The binder covered a broad patch on EcfA2 from Staphylococcus aureus, the ATP-binding protein of an energy-coupling factor transporter. Helices, loops and a short stretch of strand formed a surface rich in phenylalanine, methionine and leucine, with charged side chains scattered around it. The structures here were computed, and every change in binding is a prediction rather than a measurement.

The target sequence was: MTIRFDNVSYTYQKGTPYQHQAIHDVNTEFEQGKYYAIVGQTGSGKSTLIQNINALLKPTTGTVTVDDITITHKTKDKYIRPVRKRIGMVFQFPESQLFEDTVEREMIFGPKNFKMNLDEAKNYAHRLLMDLGFSRDVMSQSPFQMSGGQMRKIAIVSILAMNPDIIVVDEPTAGLDPQSKRQVMRLLKSLQTDENKAIILISHDMNEVARYADEVIVMKEGSIVSQTSPKELFKDKKKLADWHIGLPEIVQLQYDFEQKYQTKLKDIALTEEAFVSLYKEWQHEK

The starting design, a 66-residue minibinder, was: MTLQEEQKEFMKGLLTLAKELKKEYGYSDEEIAEVLSEIIDKYGKKYFPPPSIEQLLYFVYMIIGN

Co-folded model of the target and the binder:
Amino acid sequence: MTIRFDNVSYTYQKGTPYQHQAIHDVNTEFEQGKYYAIVGQTGSGKSTLIQNINALLKPTTGTVTVDDITITHKTKDKYIRPVRKRIGMVFQFPESQLFEDTVEREMIFGPKNFKMNLDEAKNYAHRLLMDLGFSRDVMSQSPFQMSGGQMRKIAIVSILAMNPDIIVVDEPTAGLDPQSKRQVMRLLKSLQTDENKAIILISHDMNEVARYADEVIVMKEGSIVSQTSPKELFKDKKKLADWHIGLPEIVQLQYDFEQKYQTKLKDIALTEEAFVSLYKEWQHEK
Amino acid sequence: MTLQEEQKEFMKGLLTLAKELKKEYGYSDEEIAEVLSEIIDKYGKKYFPPPSIEQLLYFVYMIIGN
């Protein structure tokens, strides 16, 4: 599955006194099997961009092409429905959508409405929940007897039970304890690496971006100003300052090390493990 | 009743209303999302931050299906 934006704009409440153009001149592409991060200041258009991906919003101008389906302002919902099934959306605070008495009922609710194989959806969801640290009997439990962090994981998996090809997540770890954050982020990465899914992550946490993303899209004032690898992004301190984007902790550590020892390592470390490897190479070189 | 149990019952009520608006009154998914938004703004703020109209549209899409 491939999603292409061609000269996309979106204006809320167009033709009224309250109209607001949230994105303009957007040109980009998302490919299945890749991990994208979308970063930028509040109000830069990140949420509007991702809502055009799954056609909750139709572009005001330009086109969004999903495989062989072209979406414009005028495209009828019946042509969009197959697209929406394949693209899962995890908004902020997804636990607010929970309403079933058991985890099992919550997991199969979407699949049932879309006439999917319920046994397959249930088994898939159960496996994902066990990967997130739940017990084997989780499916019979009530989500409303769980902690907020557990409810978050339930809500995320209820979207994943639809087995989408592309998963868009809006700050999925906000407010979670460190262990729950690691579990959620590891699950999302495994969907990319093991199941060839695309992940499109909105995050303000540059540590998550550095560790997991293949490409980083920087949004500013309603447009894409950069789309590069995390390494290329974090090399350009001047652009980061201009875009109000911080450094991941490990990259800051590397820059502090390089300043202290008046040296430059061969590459930018995006993880602690990568930094240790670069440090060992530095020690063995002339 | 706990706040979480109240939230569950509130969401069940929204589900029932959304299905009735679709079935009995022929509302579009967008019209349903707007009705739910108004109800949440008036009665739902104690349970969660108000969702965007787009988040509600996605919820409506998922609970009604094809």
């Amino acid at each position: 599955m491939t999603i292409r934006f061609d000269n996309v704009s979106y204006t809320y409440q167009k033709g009224t006194p309250y109209q607001h153009q949230a994105i303009h001149d957007v040109n980009t592409e998302f490919e299945q099997g890749k991990y994208y991060a979308i970063v930028g200041q509040t109000g830069s258009g990140k949420s509007t961009l991702i809502q055009n991906i799954n056609a909750l919003l139709k572009p005001t101008t330009g086109t969004v092409t999903v495989d062989d389906i072209t979406i414009t302002h005028k495209t009828k919902d019946k042509y969009i429905r197959p697209v929406r099934k394949r693209i899962g959306m995890v908004f902020q605070f997804p636990e607010s959508q929970l309403f079933e008495d058991t985890v099992e009922r919550e997991m199969i609710f979407g699949p049932k409405n879309f006439k999917m194989n319920l046994d397959e959806a249930k088994n898939y969801a159960h496996r994902l929940l066990m990967d997130l640290g739940f017990s084997r009997d989780v499916m019979s439990q009530s989500p409303f007897q769980m902690s907020g962090g557990q409810m978050r994981k339930i809500a995320i998996v209820s979207i994943l039970a639809m087995n989408p090809d592309i998963i868009v997540v809006d700050e999925p770890t906000a407010g979670l304890d460190p262990q729950s954050k690691r579990q959620v982020m590891r699950l999302l990465k495994s969907l990319q690496t093991d199941e060839n899914k695309a992940i499109i992550l909105i995050s303000h946490d540059m540590n998550e971006v550095a560790r997991y993303a293949d490409e980083v899209i920087v949004m500013k004032e309603g447009s894409i100003v950069s789309q590069t690898s995390p390494k290329e992004l974090f090399k350009d301190k001047k652009k980061l300052a201009d875009w109000h984007i911080g450094l991941p902790e490990i990259v800051q550590l590397q820059y502090d090390f390089e300043q202290k020892y008046q040296t430059k390592l061969k590459d930018i470390a995006l993880t602690e493990e990568a930094f240790v490897s670069l440090y060992k190479e530095w020690q063995h070189e002339k | 009743m706990t706040l979480q149990e109240e939230q569950k019952e509130f969401m069940k009520g929204l589900l029932t209303l959304a299905k009735e608006l679709k079935k009995e009154y022929g509302y579009s998914d967008e019209e349903i999302a707007e009705v739910l938004s108004e109800i949440i703004d008036k009665y739902g703020k104690k349970y969660f931050p108000p969702p965007s109209i787009e988040q509600l549209l996605y919820f409506v899409y998922m609970i009604i299906g094809n």

The binder's first helix lay across target Phe99, Phe109 and Phe144. Its third helix reached from target Leu56 and Phe91 to Asn113 and Phe114, while its second brought acidic residues near target Asp77. Each step mutated the best design so far, which I call the baseline.

The run began with K8W in the first helix, and predicted affinity held about level. The binder's Lys8 had packed against target Phe99 and Phe144 and formed a salt bridge with Asp101. Tryptophan gave up the salt bridge and Phe144, but hydrogen-bonded to the Phe99 backbone and lay against Phe99 and Asp101. The exchange was apparently even, and the lysine stayed.

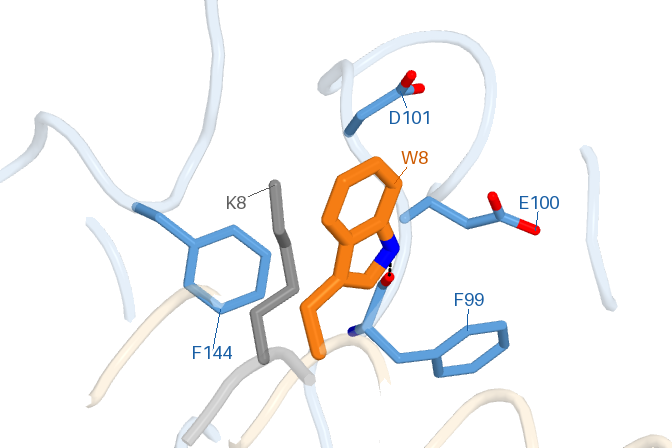
K8W beside target Phe99, Glu100, Asp101 and Phe144, with the old side chain in gray, the new one in orange and target residues in blue. Throughout, dashed lines are the polar contacts of just the one model drawn; only those that persist from model to model count as bonds in the text.

K12E, a turn further along, also ranked about the same and was not kept. Reversing the charge broke this residue's salt bridge to target Asp101, and the glutamate found no lasting partner. That ion pair seemed to be worth little, as is common where water competes for both charges.

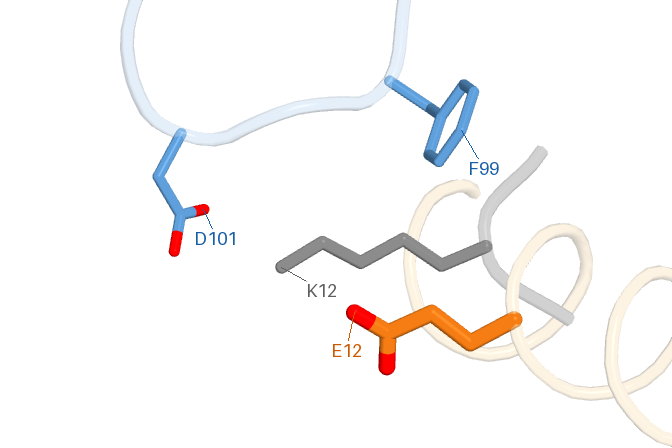
K12E with target Phe99 and Asp101.

The next step combined P49S, Q55I and Y58L, and the design was predicted to bind far worse. It could no longer be placed reliably on the target. In the baseline, loop residue Pro49 had rested on target Phe93, and Gln55 of the third helix on Phe91. The binder's Tyr58 had packed against target Leu56, Met89 and Phe91 while hydrogen-bonding to the Met89 backbone. Leucine lacks both the ring and the hydroxyl, making Y58L my main suspect, though it was never tested alone.

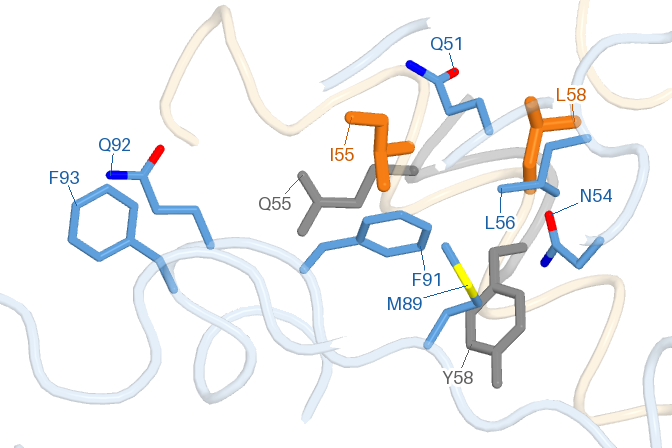
Y58L and Q55I among target Gln51, Asn54, Leu56, Met89, Phe91, Gln92 and Phe93.

With Q7N in the first helix, predicted affinity fell. The glutamine had only grazed target Glu95 and Ser96, and the shorter asparagine grazed Ser96 alone. Such faint contacts hardly explain the drop, although reduced reach or asparagine's poorer fit to a helix may have contributed. The baseline stood.

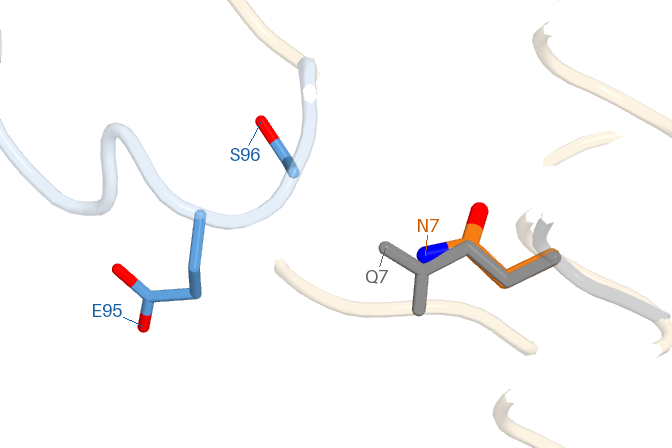
Q7N near target Glu95 and Ser96.

E5D left the ranking essentially unchanged and was set aside. Both acids merely brushed target Gln145 from the start of the first helix, so shortening the side chain probably had little to disturb.

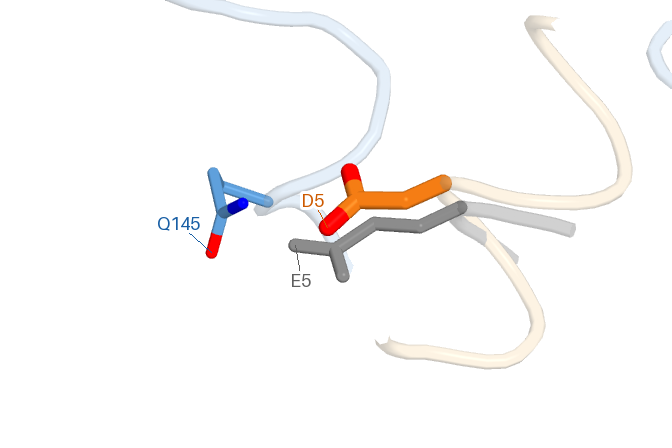
E5D next to target Gln145.

M62F, I63R and N66D, at the binder's C-terminal end, together ranked lower. Phenylalanine at 62 kept target Met162 and reached Ile159, but lost the methionine's packing on Phe114 and its backbone hydrogen bond to Asn113. Arginine at 63 gave up target Phe99 and paired with Glu106, while aspartate at 66 paired with target Arg81. The new salt bridges did not rescue the design, perhaps because the larger side chains fitted poorly, and none of these mutations was retained.

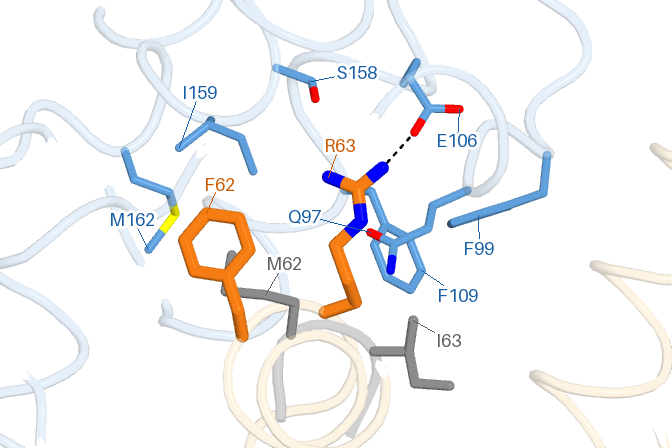
M62F and I63R with target Gln97, Phe99, Glu106, Phe109, Ser158, Ile159 and Met162.

I63A on its own was predicted to bind better, and it became the baseline. The isoleucine had packed on target Phe99 and Phe109, whereas alanine kept only the backbone hydrogen bond to Asn113. Elsewhere, binder Met11 gained target Phe99, and binder Asp29 and Tyr61 engaged Arg81, but those contacts had also appeared with K8W and K12E, to no benefit. The contacts therefore leave the gain unexplained. My inference is that a small, helix-favoring residue let this end of the binder settle more comfortably.

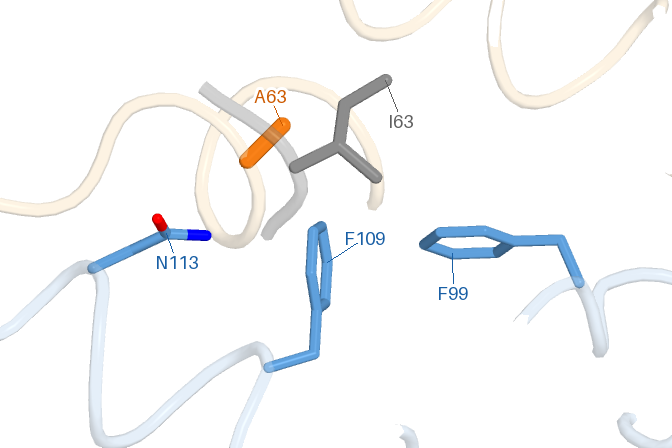
I63A facing target Phe99, Phe109 and Asn113.

When E54L, Q55S and G65L were introduced together, predicted affinity fell steeply, and they were dropped. Glu54, early in the binder's third helix, had lain against target Gln51 and Leu57. Leucine there traded Leu57 for Phe91, and serine at 55 left Phe91 to hydrogen-bond with the target's Gln92 backbone. Leucine at 65 lost the glycine's backbone hydrogen bond to target Arg81. The whole binder shifted, pulling its Leu57 and Tyr58 off target Leu56, and no single mutation could be blamed.

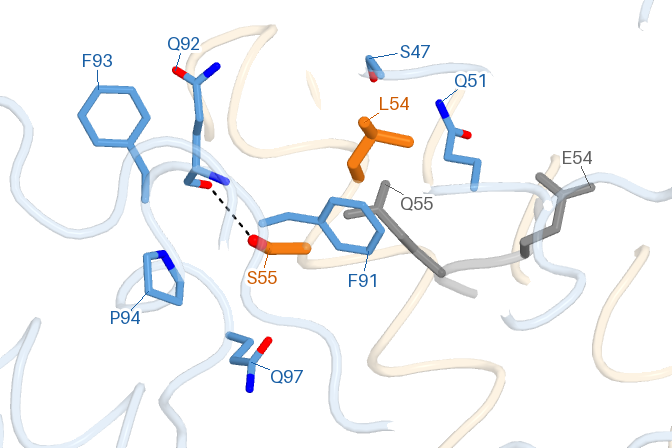
E54L and Q55S, with the old binder laid onto the new pose, near target Ser47, Gln51, Phe91, Gln92, Phe93, Pro94 and Gln97.

E54Q alone ranked far lower, so the glutamate remained. Glutamine left target Gln51 and Leu57 for Phe91. Binder Leu57 again lost target Leu56, and binder Tyr58 lost Phe91. Swapping an acid for its amide barely alters shape, which suggests that the seating of the third helix was very sensitive to this position.

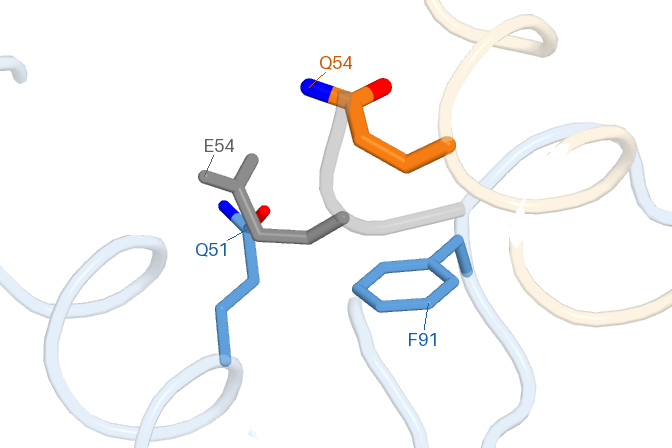
E54Q, with the old binder laid onto the new pose, beside target Gln51 and Phe91.

A step combining K8R, F48L and E54K was predicted to bind worse and was discarded. Arginine at 8 packed on target Phe99 and Phe144 without the salt bridge to Asp101. Leucine at 48, like the phenylalanine, just skimmed target Ser96. Lysine at 54 preserved the contacts with target Gln51 and Leu57, so these did not require an acid, but neither did they guarantee a good result. The cost could not be divided among the three.

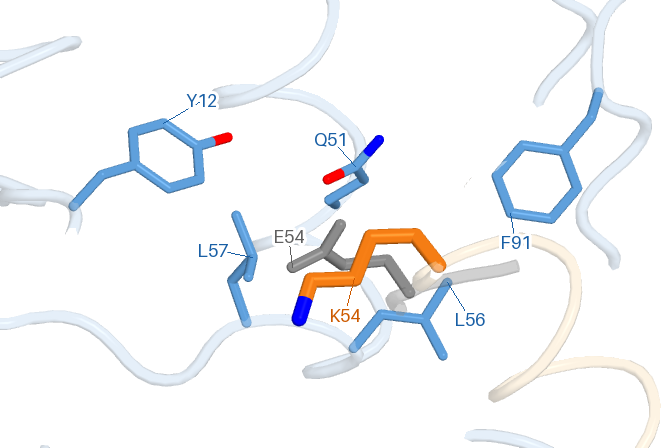
E54K with target Tyr12, Gln51, Leu56, Leu57 and Phe91.

F48N, in the loop before the third helix, lowered predicted affinity and was not adopted. The asparagine lost even the light touch on target Ser96, while binder Glu54 slipped off target Leu57 and binder Asp29 parted from Arg81. Since the ring had contributed so little directly, it may have been supporting the binder's own loop.

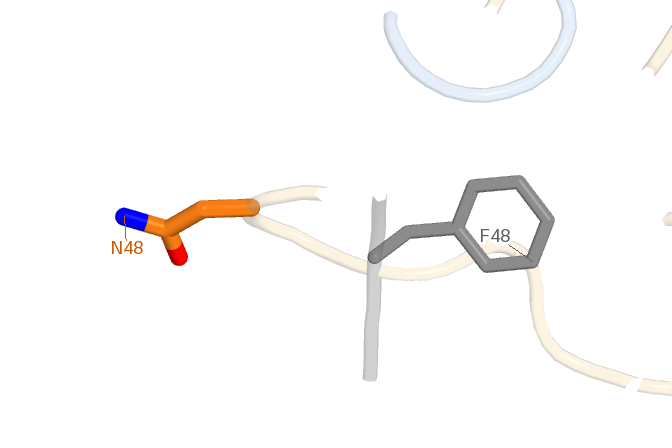
F48N, with the old binder laid onto the new pose and no target residue close enough to draw.

L15I in the first helix ranked higher and was carried forward. Both isomers packed on target Phe99 and Phe109, but the change brought new contacts elsewhere: binder Lys19 hydrogen-bonded to target Asn113, binder Asp29 paired with Arg84, and binder Phe59 met Phe109. Moving the side chain's branch closer to the backbone may have improved the fit against the rings. The salt bridge from binder Lys12 disappeared, again with no evident harm.

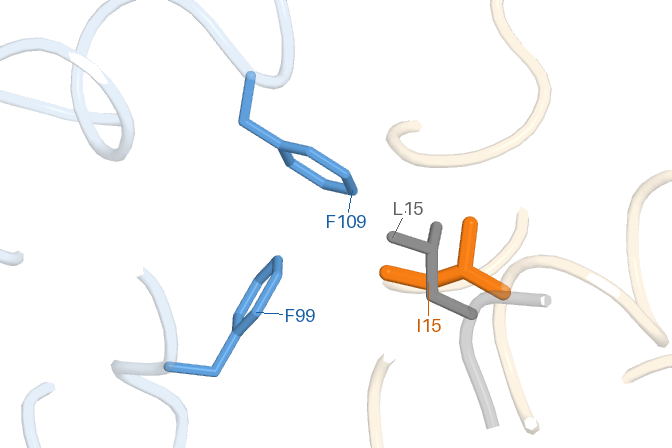
L15I against target Phe99 and Phe109.

I15Q, E54I and Q55L together were predicted to bind far worse, with no trustworthy placement, and the baseline was kept. They put a polar amide where isoleucine had met target Phe99 and Phe109, and greasy side chains where polar ones had met target Gln51, Leu57 and Phe91. Disturbing both helices at once plausibly left too little to anchor the binder.

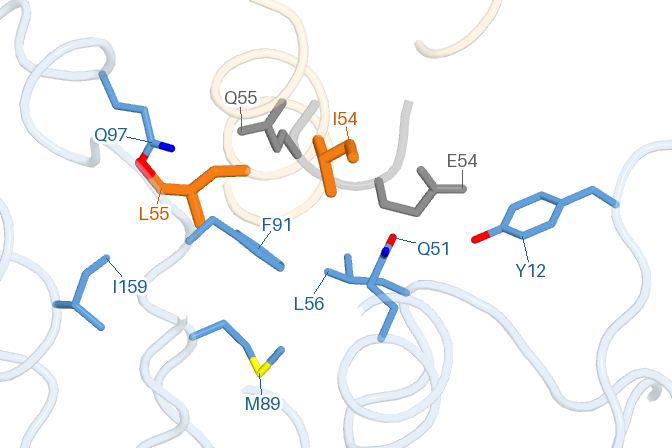
E54I and Q55L among target Tyr12, Gln51, Leu56, Met89, Phe91, Gln97 and Ile159.

E9K made no real difference to the ranking and was left out. Neither side chain at this first-helix position held a contact with the target. Binder Lys12 came near the like charge of target Arg105, at no apparent cost.

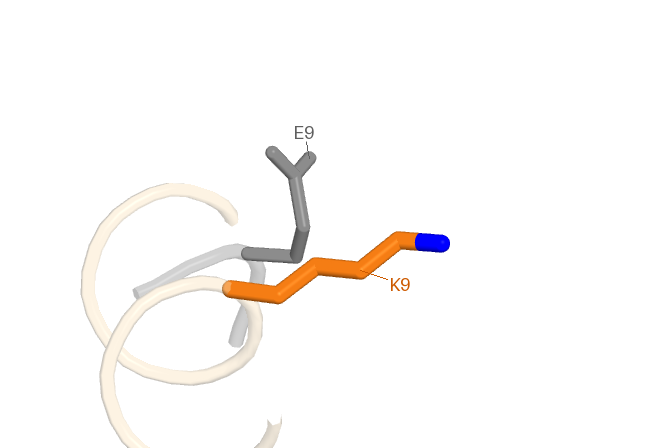
E9K, with no target residue close enough to draw.

With Q7Y, I39V and E54P, predicted affinity rose, and all three were kept. The glutamine at 7 had scarcely reached target Leu98. Tyrosine packed on Leu98, Phe99 and Phe144 and hydrogen-bonded to the backbone of Ser96 and Leu98. Proline at 54 held target Gln51 and Leu57 while adding Phe91, and its rigid ring may have steadied the start of the helix. Position 39, in the second helix, stayed clear of the target, and binder Glu30 gained a salt bridge to target Lys58. The tyrosine looked the likeliest contributor, but no variant isolated it.

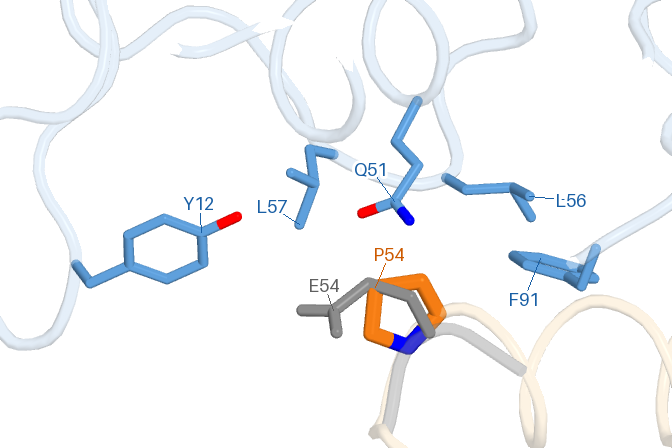
E54P with target Tyr12, Gln51, Leu56, Leu57 and Phe91.

That design was the best of the run. Carrying Q7Y, L15I, I39V, E54P and I63A, it ranked far above the start and had a confidently modelled interface.

Its sequence was: MTLQEEYKEFMKGLITLAKELKKEYGYSDEEIAEVLSEVIDKYGKKYFPPPSIPQLLYFVYMAIGN

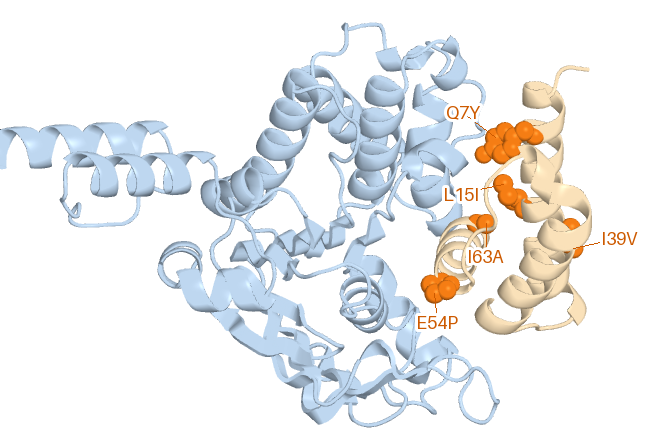
The whole final complex, with the target in pale blue, the binder in pale orange and side chains that differ from the start as orange spheres.

For this target, the predictions favored nonpolar packing backed by hydrogen bonds to its main chain. On the binder's first helix, that meant tyrosine at 7, methionine at 11 and isoleucine at 15, covering target Phe99, Phe109 and Phe144. On the third, it meant Tyr58 against target Leu56, Met89 and Phe91, Tyr61 against Arg81 and Phe114, and Met62 with a small residue at 63 beside Asn113. Position 54 did best as proline or glutamate, in designs that kept it against target Gln51 and Leu57. Binder Asp29 and Glu30 supplied complementary charges, while positions 5, 8, 9 and 12 tolerated some change. The predictions argued against asparagine at 7 or 48 and glutamine at 54 and, less certainly because the mutations came in groups, against replacing Gln55 or Tyr58, making 15 polar, or crowding 62, 63 and 65 with larger side chains.